Mutating a minibinder against the ribonuclease P protein

Our target is the protein component of ribonuclease P from Rhodocyclales.

Here is its sequence: MPRAVVDQGFRGEHRLRKTDEFSSVFAFRRTLRGKHFELLFRPNAKASARLGVIIAKKFARSAVKRNLIRRIVRESFRLSRGGLPERDIVVRLAIRPNAPDRRALRSEIDELFARLSQ

And here is the minibinder we start from: MSAADRAIIRLLEELDRAVGISLARMRRILAELKRLYREYKRRGLLSPSVIHMFKVARDYVEDQD

Predicted complex (target, then binder):
Amino acid sequence: MPRAVVDQGFRGEHRLRKTDEFSSVFAFRRTLRGKHFELLFRPNAKASARLGVIIAKKFARSAVKRNLIRRIVRESFRLSRGGLPERDIVVRLAIRPNAPDRRALRSEIDELFARLSQ
Amino acid sequence: MSAADRAIIRLLEELDRAVGISLARMRRILAELKRLYREYKRRGLLSPSVIHMFKVARDYVEDQD
Repeated sequence: MPRAVVDQGFRGEHRLRKTDEFSSVFAFRRTLRGKHFELLFRPNAKASARLGVIIAKKFARSAVKRNLIRRIVRESFRLSRGGLPERDIVVRLAIRPNAPDRRALRSEIDELFARLSQ
Repeated sequence: MSAADRAIIRLLEELDRAVGISLARMRRILAELKRLYREYKRRGLLSPSVIHMFKVARDYVEDQD
């Protein structure tokens, strides 16, 4: 029986479950802070990094904008995943981005993930 | 750790137990958390770590539609 088929389906779950995102509030003692984003992280018992994203309406009122920001974070994570430690990582938008464009937000999250990889 | 910190942490633990079970309960607990947080924060009774824990929890619940 090819175990590779089961493992490949299992590897598709690089998304942190919603219930795990909240529980990390109590377990995450370490953070990295950027201009707008905050990374919260903890060790996990998995084979790879997992991502959760928290974007409260008060920091981005438009659902379209919130989904854009989630996509920016997920894309950066996808491209950085090979170098990231085996951690559960929650990205929280902590400051309203009044001035920054998509490029600025992408550069910020790329830098934060790069710092976590060190 | 102050009594105010402990009161907030106790409610945060209740909130954690409600996650994935009842959004209505999560919102009710958050409303009580906000009421106590505003009073204790204004009086300077909360540690920086508890303030941060509250803010993350608030943002999590408010990201749930």

Every structure and binding effect we discuss is computed, and none is measured.

We begin with p.Asp16Asn/p.Ala57Pro/p.Asp59Glu. Binder Asp16 lies against target Phe22 and Phe26 and hydrogen-bonds to Ser23. Binder Ala57 also meets target Phe22, while binder Asp59 touches target Ala56 and forms a salt bridge with Arg92. When these mutations enter the starting design, predicted binding is greatly weakened. No reliable pose emerges. Proline may disrupt the binder's third helix, though we cannot separate the three changes.

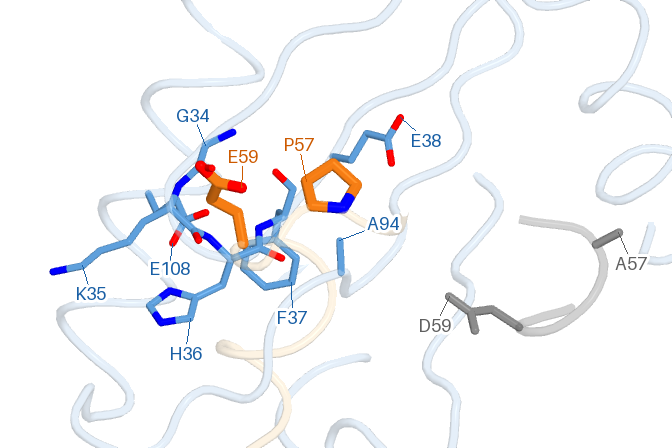
Binder p.Asp59Glu/p.Ala57Pro is laid onto the earlier pose, with old side chains gray, new ones orange, and target residues, including His36, Phe37 and Glu38, blue. In every panel, a dashed line is a polar contact in that particular model; the description keeps to bonds found in a majority of the models.

Next comes p.Glu13Lys/p.Ala57Val/p.Glu62Ile. Binder Ala57 sits against target Phe22, and the two glutamates only graze target Phe26 and Lys58, respectively. With these installed, the binder is predicted to be far inferior. It cannot be placed with confidence. Valine and isoleucine branch close to the backbone, which may suit the third helix poorly.

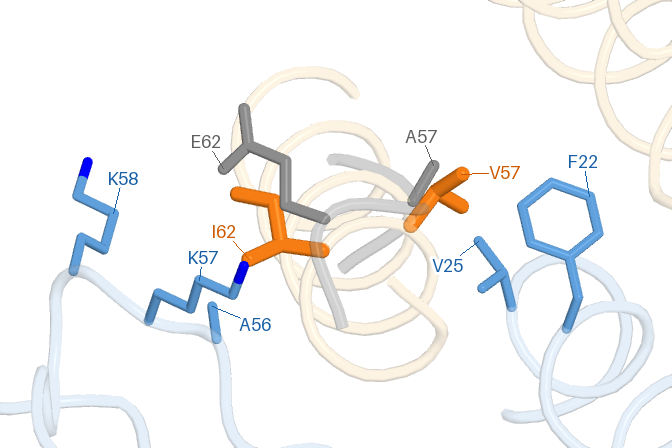
Binder p.Ala57Val/p.Glu62Ile is overlaid on the earlier pose with target Phe22, Val25 and Lys58.

Now consider p.Glu13Asp/p.Asp59Tyr/p.Asp63Thr. Binder Glu13 brushes target Phe26, and binder Asp59 pairs with target Arg92. Binder Asp63 rests on target Ile54 and Ile55, hydrogen-bonds to the latter's backbone, and pairs with target Arg70. Computed binding worsens sharply, leaving no dependable pose. Removing both acids that face these arginines is a plausible cause.

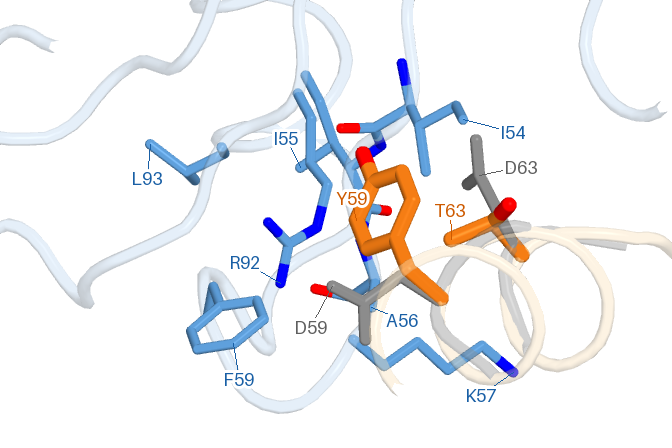
Binder p.Asp59Tyr/p.Asp63Thr is laid onto the earlier pose with target Ile54, Ile55 and Arg92.

In p.Leu12Met/p.Ala57Leu/p.Asp59Glu, the original residues contact target Phe26, Phe22 and Arg92, respectively. This mutant is predicted to engage the target much less strongly than the starting design. Its contacts are uncertain. Leucine might crowd the space alanine occupied, or the longer acid might misalign the salt bridge.

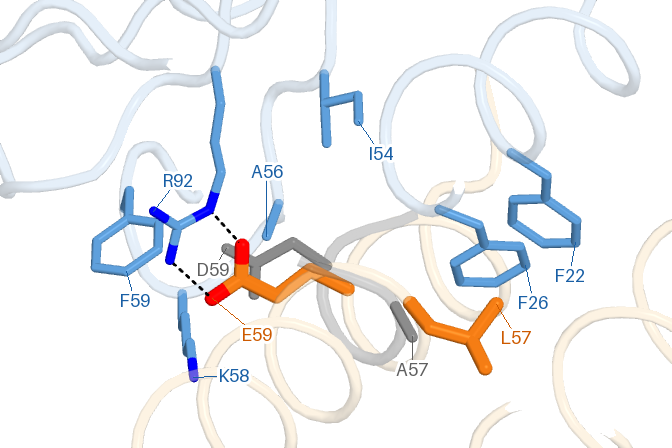
Binder p.Asp59Glu/p.Ala57Leu appears with target Phe22, Phe26 and Arg92.

Take p.Asp16Ser/p.His52Tyr/p.Gln64Asp. Binder Asp16 contacts target Phe22, Ser23 and Phe26, binder His52 hydrogen-bonds to target Glu38, and binder Gln64 just reaches target Lys18. When we introduce these mutations, modelled binding is much weaker, and no clear arrangement results. Tyrosine may fit poorly beside target Glu38, or serine may cover the aromatic rings less well.

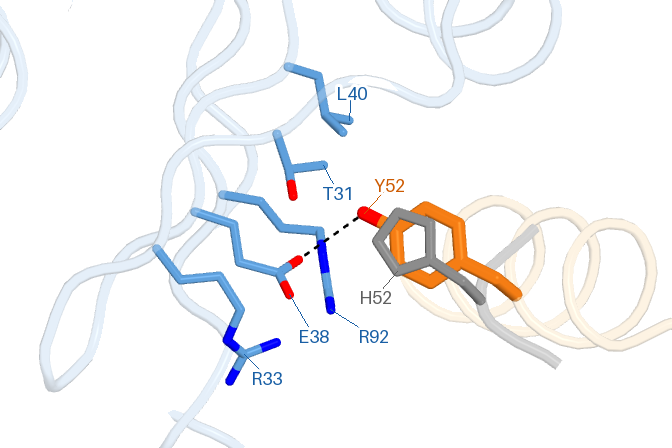
Binder p.His52Tyr is shown with target Glu38, Leu40 and Arg92.

We turn to p.Leu12Phe/p.Asp59Ile/p.Gln64Phe. Binder Leu12 leans on target Phe26, binder Asp59 pairs with target Arg92, and binder Gln64 skims target Lys18. With these in place, we expect a far poorer binder. The pose is unresolved. Isoleucine cannot form the salt bridge, which may contribute, as may the bulk of the new rings.

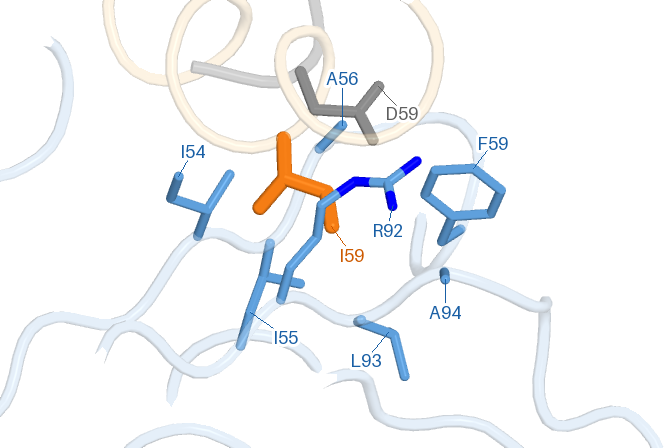
Binder p.Asp59Ile is superimposed on the earlier pose with target Ala56, Phe59 and Arg92.

The mutant p.Leu12Asp/p.Met53Phe/p.Ala57Asp changes residues facing a hydrophobic patch. The leucine meets target Phe26, the methionine target Val25 and Phe26, and the alanine target Phe22. Predicted binding worsens. We have no trustworthy pose, but burying acids against nonpolar side chains is generally costly, because they must give up surrounding water, and that may matter here.

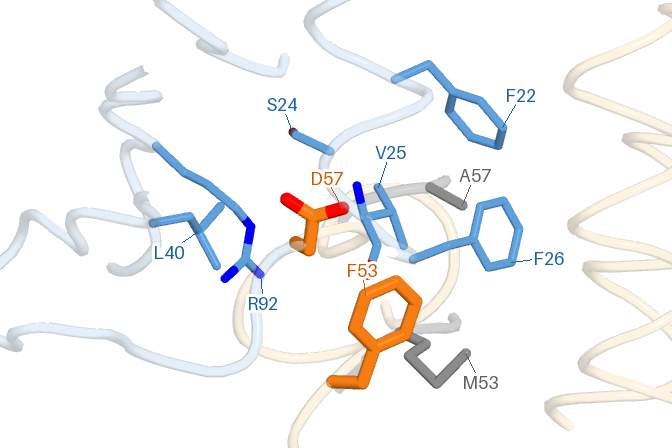
Binder p.Met53Phe/p.Ala57Asp is laid onto the earlier pose with target Phe22, Val25 and Phe26.

What about p.Leu15Thr/p.His52Ala/p.Arg58Gly? Binder Leu15 touches target Phe22, binder His52 hydrogen-bonds to target Glu38, and binder Arg58 sits near the similarly charged target Lys58 and Arg92. This mutant is computed to engage the target far less strongly, with no settled pose. Any relief of repulsion may be outweighed by smaller contact surfaces or by glycine loosening the helix.

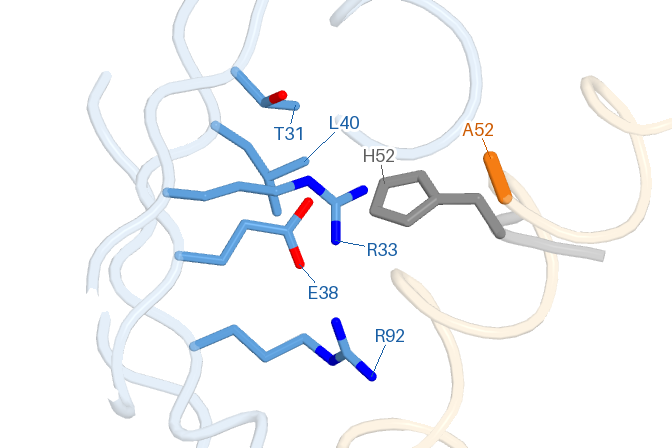
Binder p.His52Ala is overlaid on the earlier pose with target Thr31, Glu38 and Leu40.

Here is a single mutation, p.Lys55Leu, at a third-helix lysine that scarcely reaches target Arg92. When it is introduced, predicted binding is greatly weakened. The complex is no longer confidently modelled, and so faint a contact does not explain so large an effect.

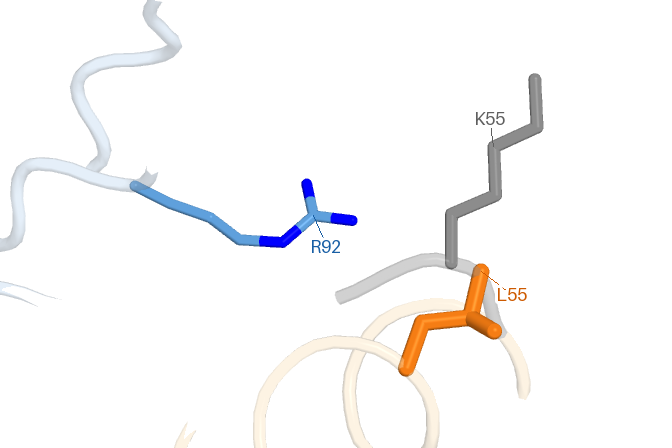
Binder p.Lys55Leu is shown with target Arg92.

In p.Tyr60Phe, we remove just a hydroxyl. The binder's tyrosine hydrogen-bonds to the backbone of target Lys18 and nestles against target Glu21, Phe22 and Ile54. With phenylalanine installed, the binder is predicted to be far inferior. Its placement is uncertain. The hydrogen bond may help steady this particular design, though that need not make it a requirement of the site.

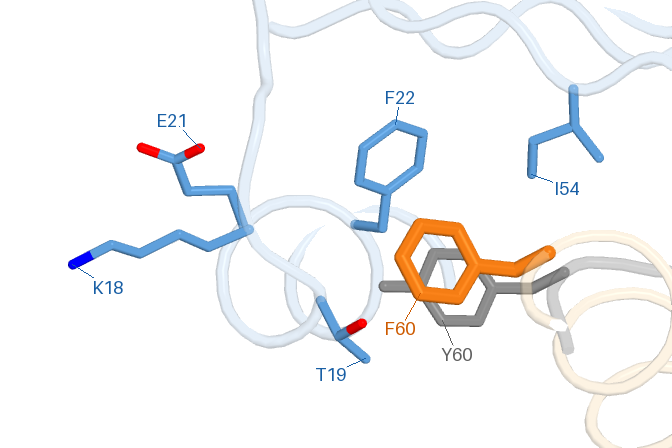
Binder p.Tyr60Phe appears with target Lys18, Glu21, Phe22 and Ile54.

Next is p.Val19Arg/p.Asp63Lys/p.Asp65Ile. Binder Val19, in a loop, contacts target Thr19 and Phe22. Binder Asp63 pairs with target Arg70, and binder Asp65 grazes target Lys57. Modelled binding worsens greatly, without a reliable pose. Lysine facing target Arg70 would turn attraction into repulsion, although the other mutations could also contribute.

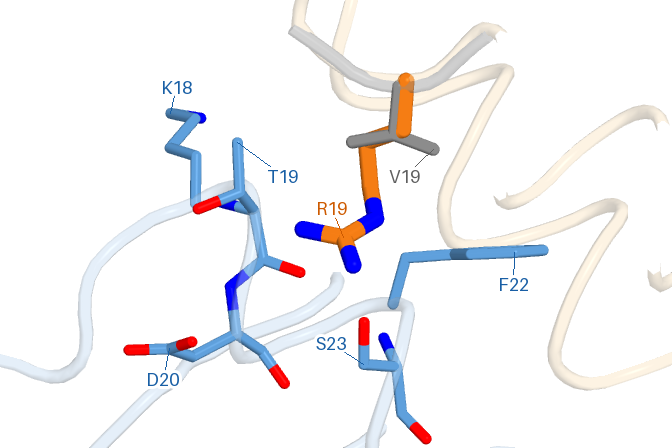
Binder p.Val19Arg is laid onto the earlier pose with target Thr19, Asp20 and Phe22.

Now p.Ser49Arg replaces a third-helix serine that has no lasting contact with the target. This mutant is predicted to engage the target less strongly than the starting design. We get no dependable pose, so the contacts offer no explanation.

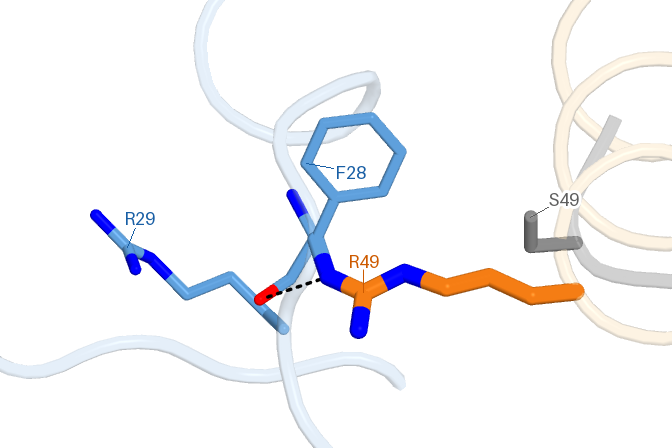
Binder p.Ser49Arg is shown with target Phe28 and Arg29.

At the binder's C terminus, p.Asp65Glu lengthens an acid that only brushes target Lys57. When it is introduced, computed binding is essentially unchanged. Glutamate makes the same glancing contact, while binder Val19 loses its packing against target Thr19. This loose end seems to accept either acid, and the starting sequence remains the best design so far.

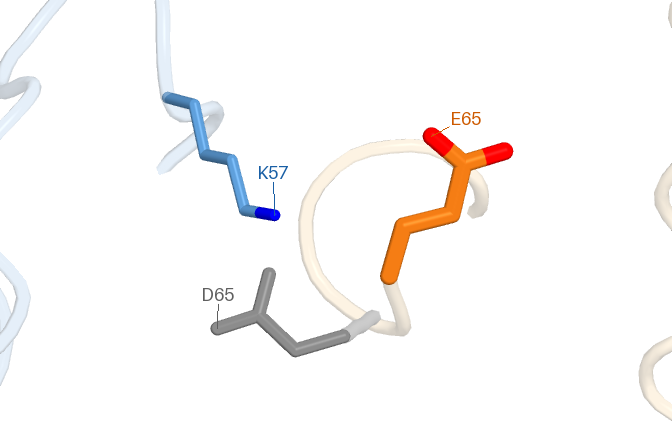
Binder p.Asp65Glu appears with target Lys57, the old binder laid onto the new pose.

Consider p.Asp59Ala, which trims the residue that touches target Ala56 and pairs with target Arg92. With alanine there, we expect an inferior binder. The pose shifts, and the alanine makes only slight contact with target Ile54. Because this mutation comes alone, it gives us more direct evidence that the aspartate matters, probably by holding the helix in position through its salt bridge.

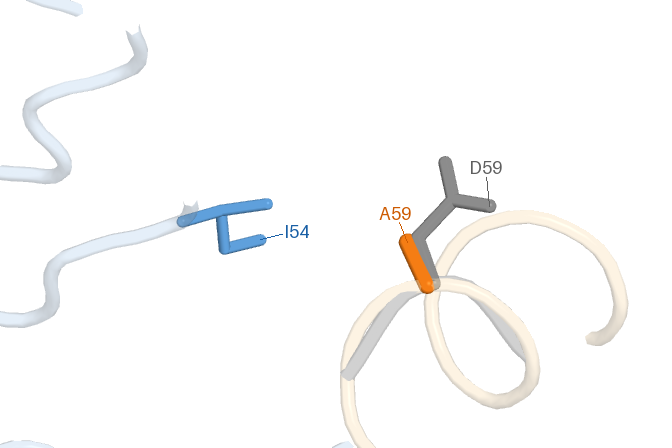
Binder p.Asp59Ala appears with target Ile54, the old binder overlaid on the new pose.

In the first helix, p.Asp16Glu extends the acid that lies against target Phe22 and Phe26 and hydrogen-bonds to Ser23. Predicted binding improves greatly, and this becomes the best design so far, which we carry forward.

Glutamate keeps the aromatic contacts but loses the hydrogen bond. Elsewhere, binder Ala57 gains packing against target Val25, and binder Asp65 against target Lys57. Binder Met53 loses its packing with target Phe26, as does binder Val56 with target Leu40. The extra methylene may let the helices settle better around the rings while preserving the charge.

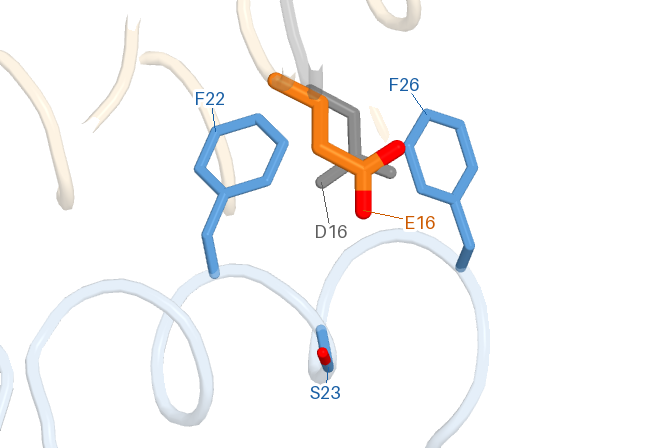
Binder p.Asp16Glu is shown with target Phe22, Ser23 and Phe26.

To that design we add p.Met53Asn/p.Asp59Thr/p.Glu62His. The methionine now contacts target Val25, the aspartate meets target Ala56 and Phe59 and pairs with Arg92, and the glutamate skims target Ala56 through Lys58. This mutant is computed to engage the target far less strongly than the best design so far. No convincing pose remains. Losing a nonpolar side chain and the salt bridge together may be responsible.

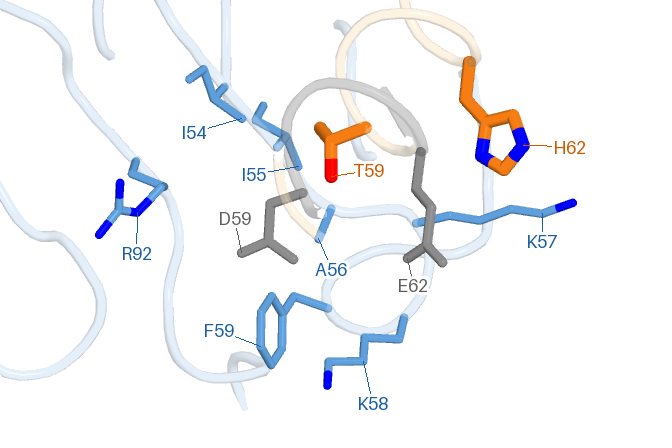
Binder p.Asp59Thr/p.Glu62His appears with target Ala56, Lys58, Phe59 and Arg92.

Again from the p.Asp16Glu design, we make p.Lys41Arg/p.Lys55Leu/p.Tyr60Phe. Binder Lys41, in the second helix, has no persistent target contact, and binder Lys55 grazes target Arg92. Binder Tyr60 lies against target Lys18, Glu21, Phe22 and Ile54, hydrogen-bonding to that lysine's backbone. When these mutations are introduced, predicted binding is improved, and all three pass into the new best design so far.

The arginine still makes no regular contact, the leucine hardly reaches target Arg92, and the phenylalanine keeps the ring's packing without the hydrogen bond. Binder Arg58 gains packing against target Lys58, while binder Asp65 loses it against target Lys57. Remember that p.Lys55Leu and p.Tyr60Phe each fare far worse alone in the starting design. Perhaps binder Glu16 seats the interface so that the hydroxyl is dispensable, or perhaps the three mutations cooperate. The contacts do not settle it, and we cannot credit any one of them.

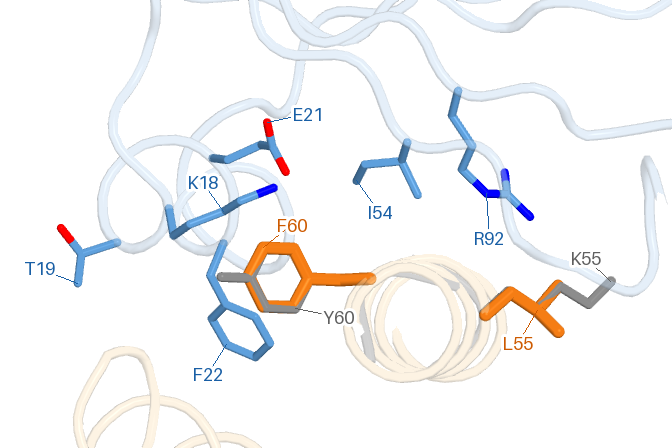
Binder p.Tyr60Phe/p.Lys55Leu is shown with target Lys18, Phe22, Ile54 and Arg92.

On this background we revisit p.Ser49Arg, where the serine again has no steady partner on the target. Modelled binding holds about level, so the mutation is not kept. Arginine hydrogen-bonds to the backbone of target Phe26 and lies against target Arg29, and binder Met53 regains contact with target Phe26. Repulsion between the two arginines may cancel those gains.

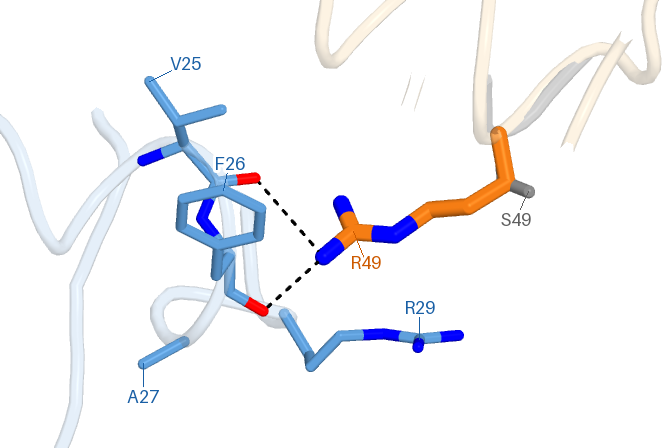
Binder p.Ser49Arg appears with target Val25, Phe26 and Arg29.

Our best design overall therefore carries p.Asp16Glu/p.Lys41Arg/p.Lys55Leu/p.Tyr60Phe. It is predicted to bind far better than the start, and its interface is modelled with confidence.

Here is its sequence: MSAADRAIIRLLEELERAVGISLARMRRILAELKRLYREYRRRGLLSPSVIHMFLVARDFVEDQD

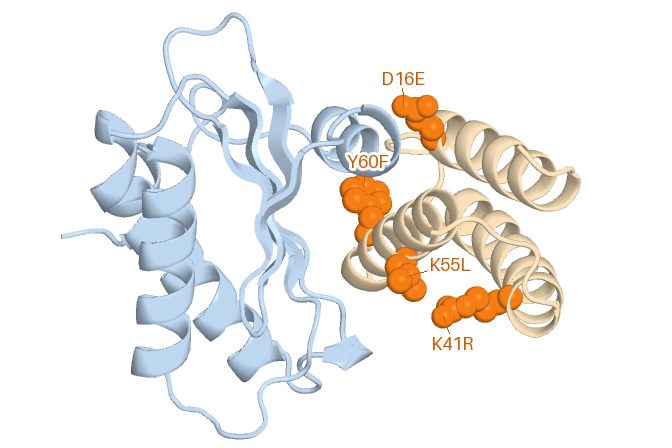
The whole final complex shows the target in pale blue, the binder in pale orange, and side chains that differ from the start as orange spheres.

So what does this target want? The predictions favor close, mostly nonpolar cover for target Phe22, Val25 and Phe26. Binder Leu12, Leu15 and Val19 supply it from the first helix and its adjoining loop, and binder Met53, Val56 and the small Ala57 from the third helix. Binder Glu13 also lies against target Phe26. At binder position 16, glutamate is favored over aspartate, our clearest gain from a single mutation. Binder position 60 presents an aromatic ring to target Phe22 and Ile54, with phenylalanine favored only in the company of the other retained mutations.

Around that patch, the predictions favor keeping binder Asp59 opposite target Arg92. They also favor binder Asp63 opposite target Arg70 and binder His52 as a hydrogen-bond partner for target Glu38, although that evidence comes from combined mutations.

They argue against removing those acids and, more tentatively, against proline or larger side chains at binder position 57 and polar replacements for the binder's hydrophobic contacts. Finally, they favor judging each mutation in the design that will carry it, since the same changes at binder positions 49, 55 and 60 appear in mutants with different predicted outcomes.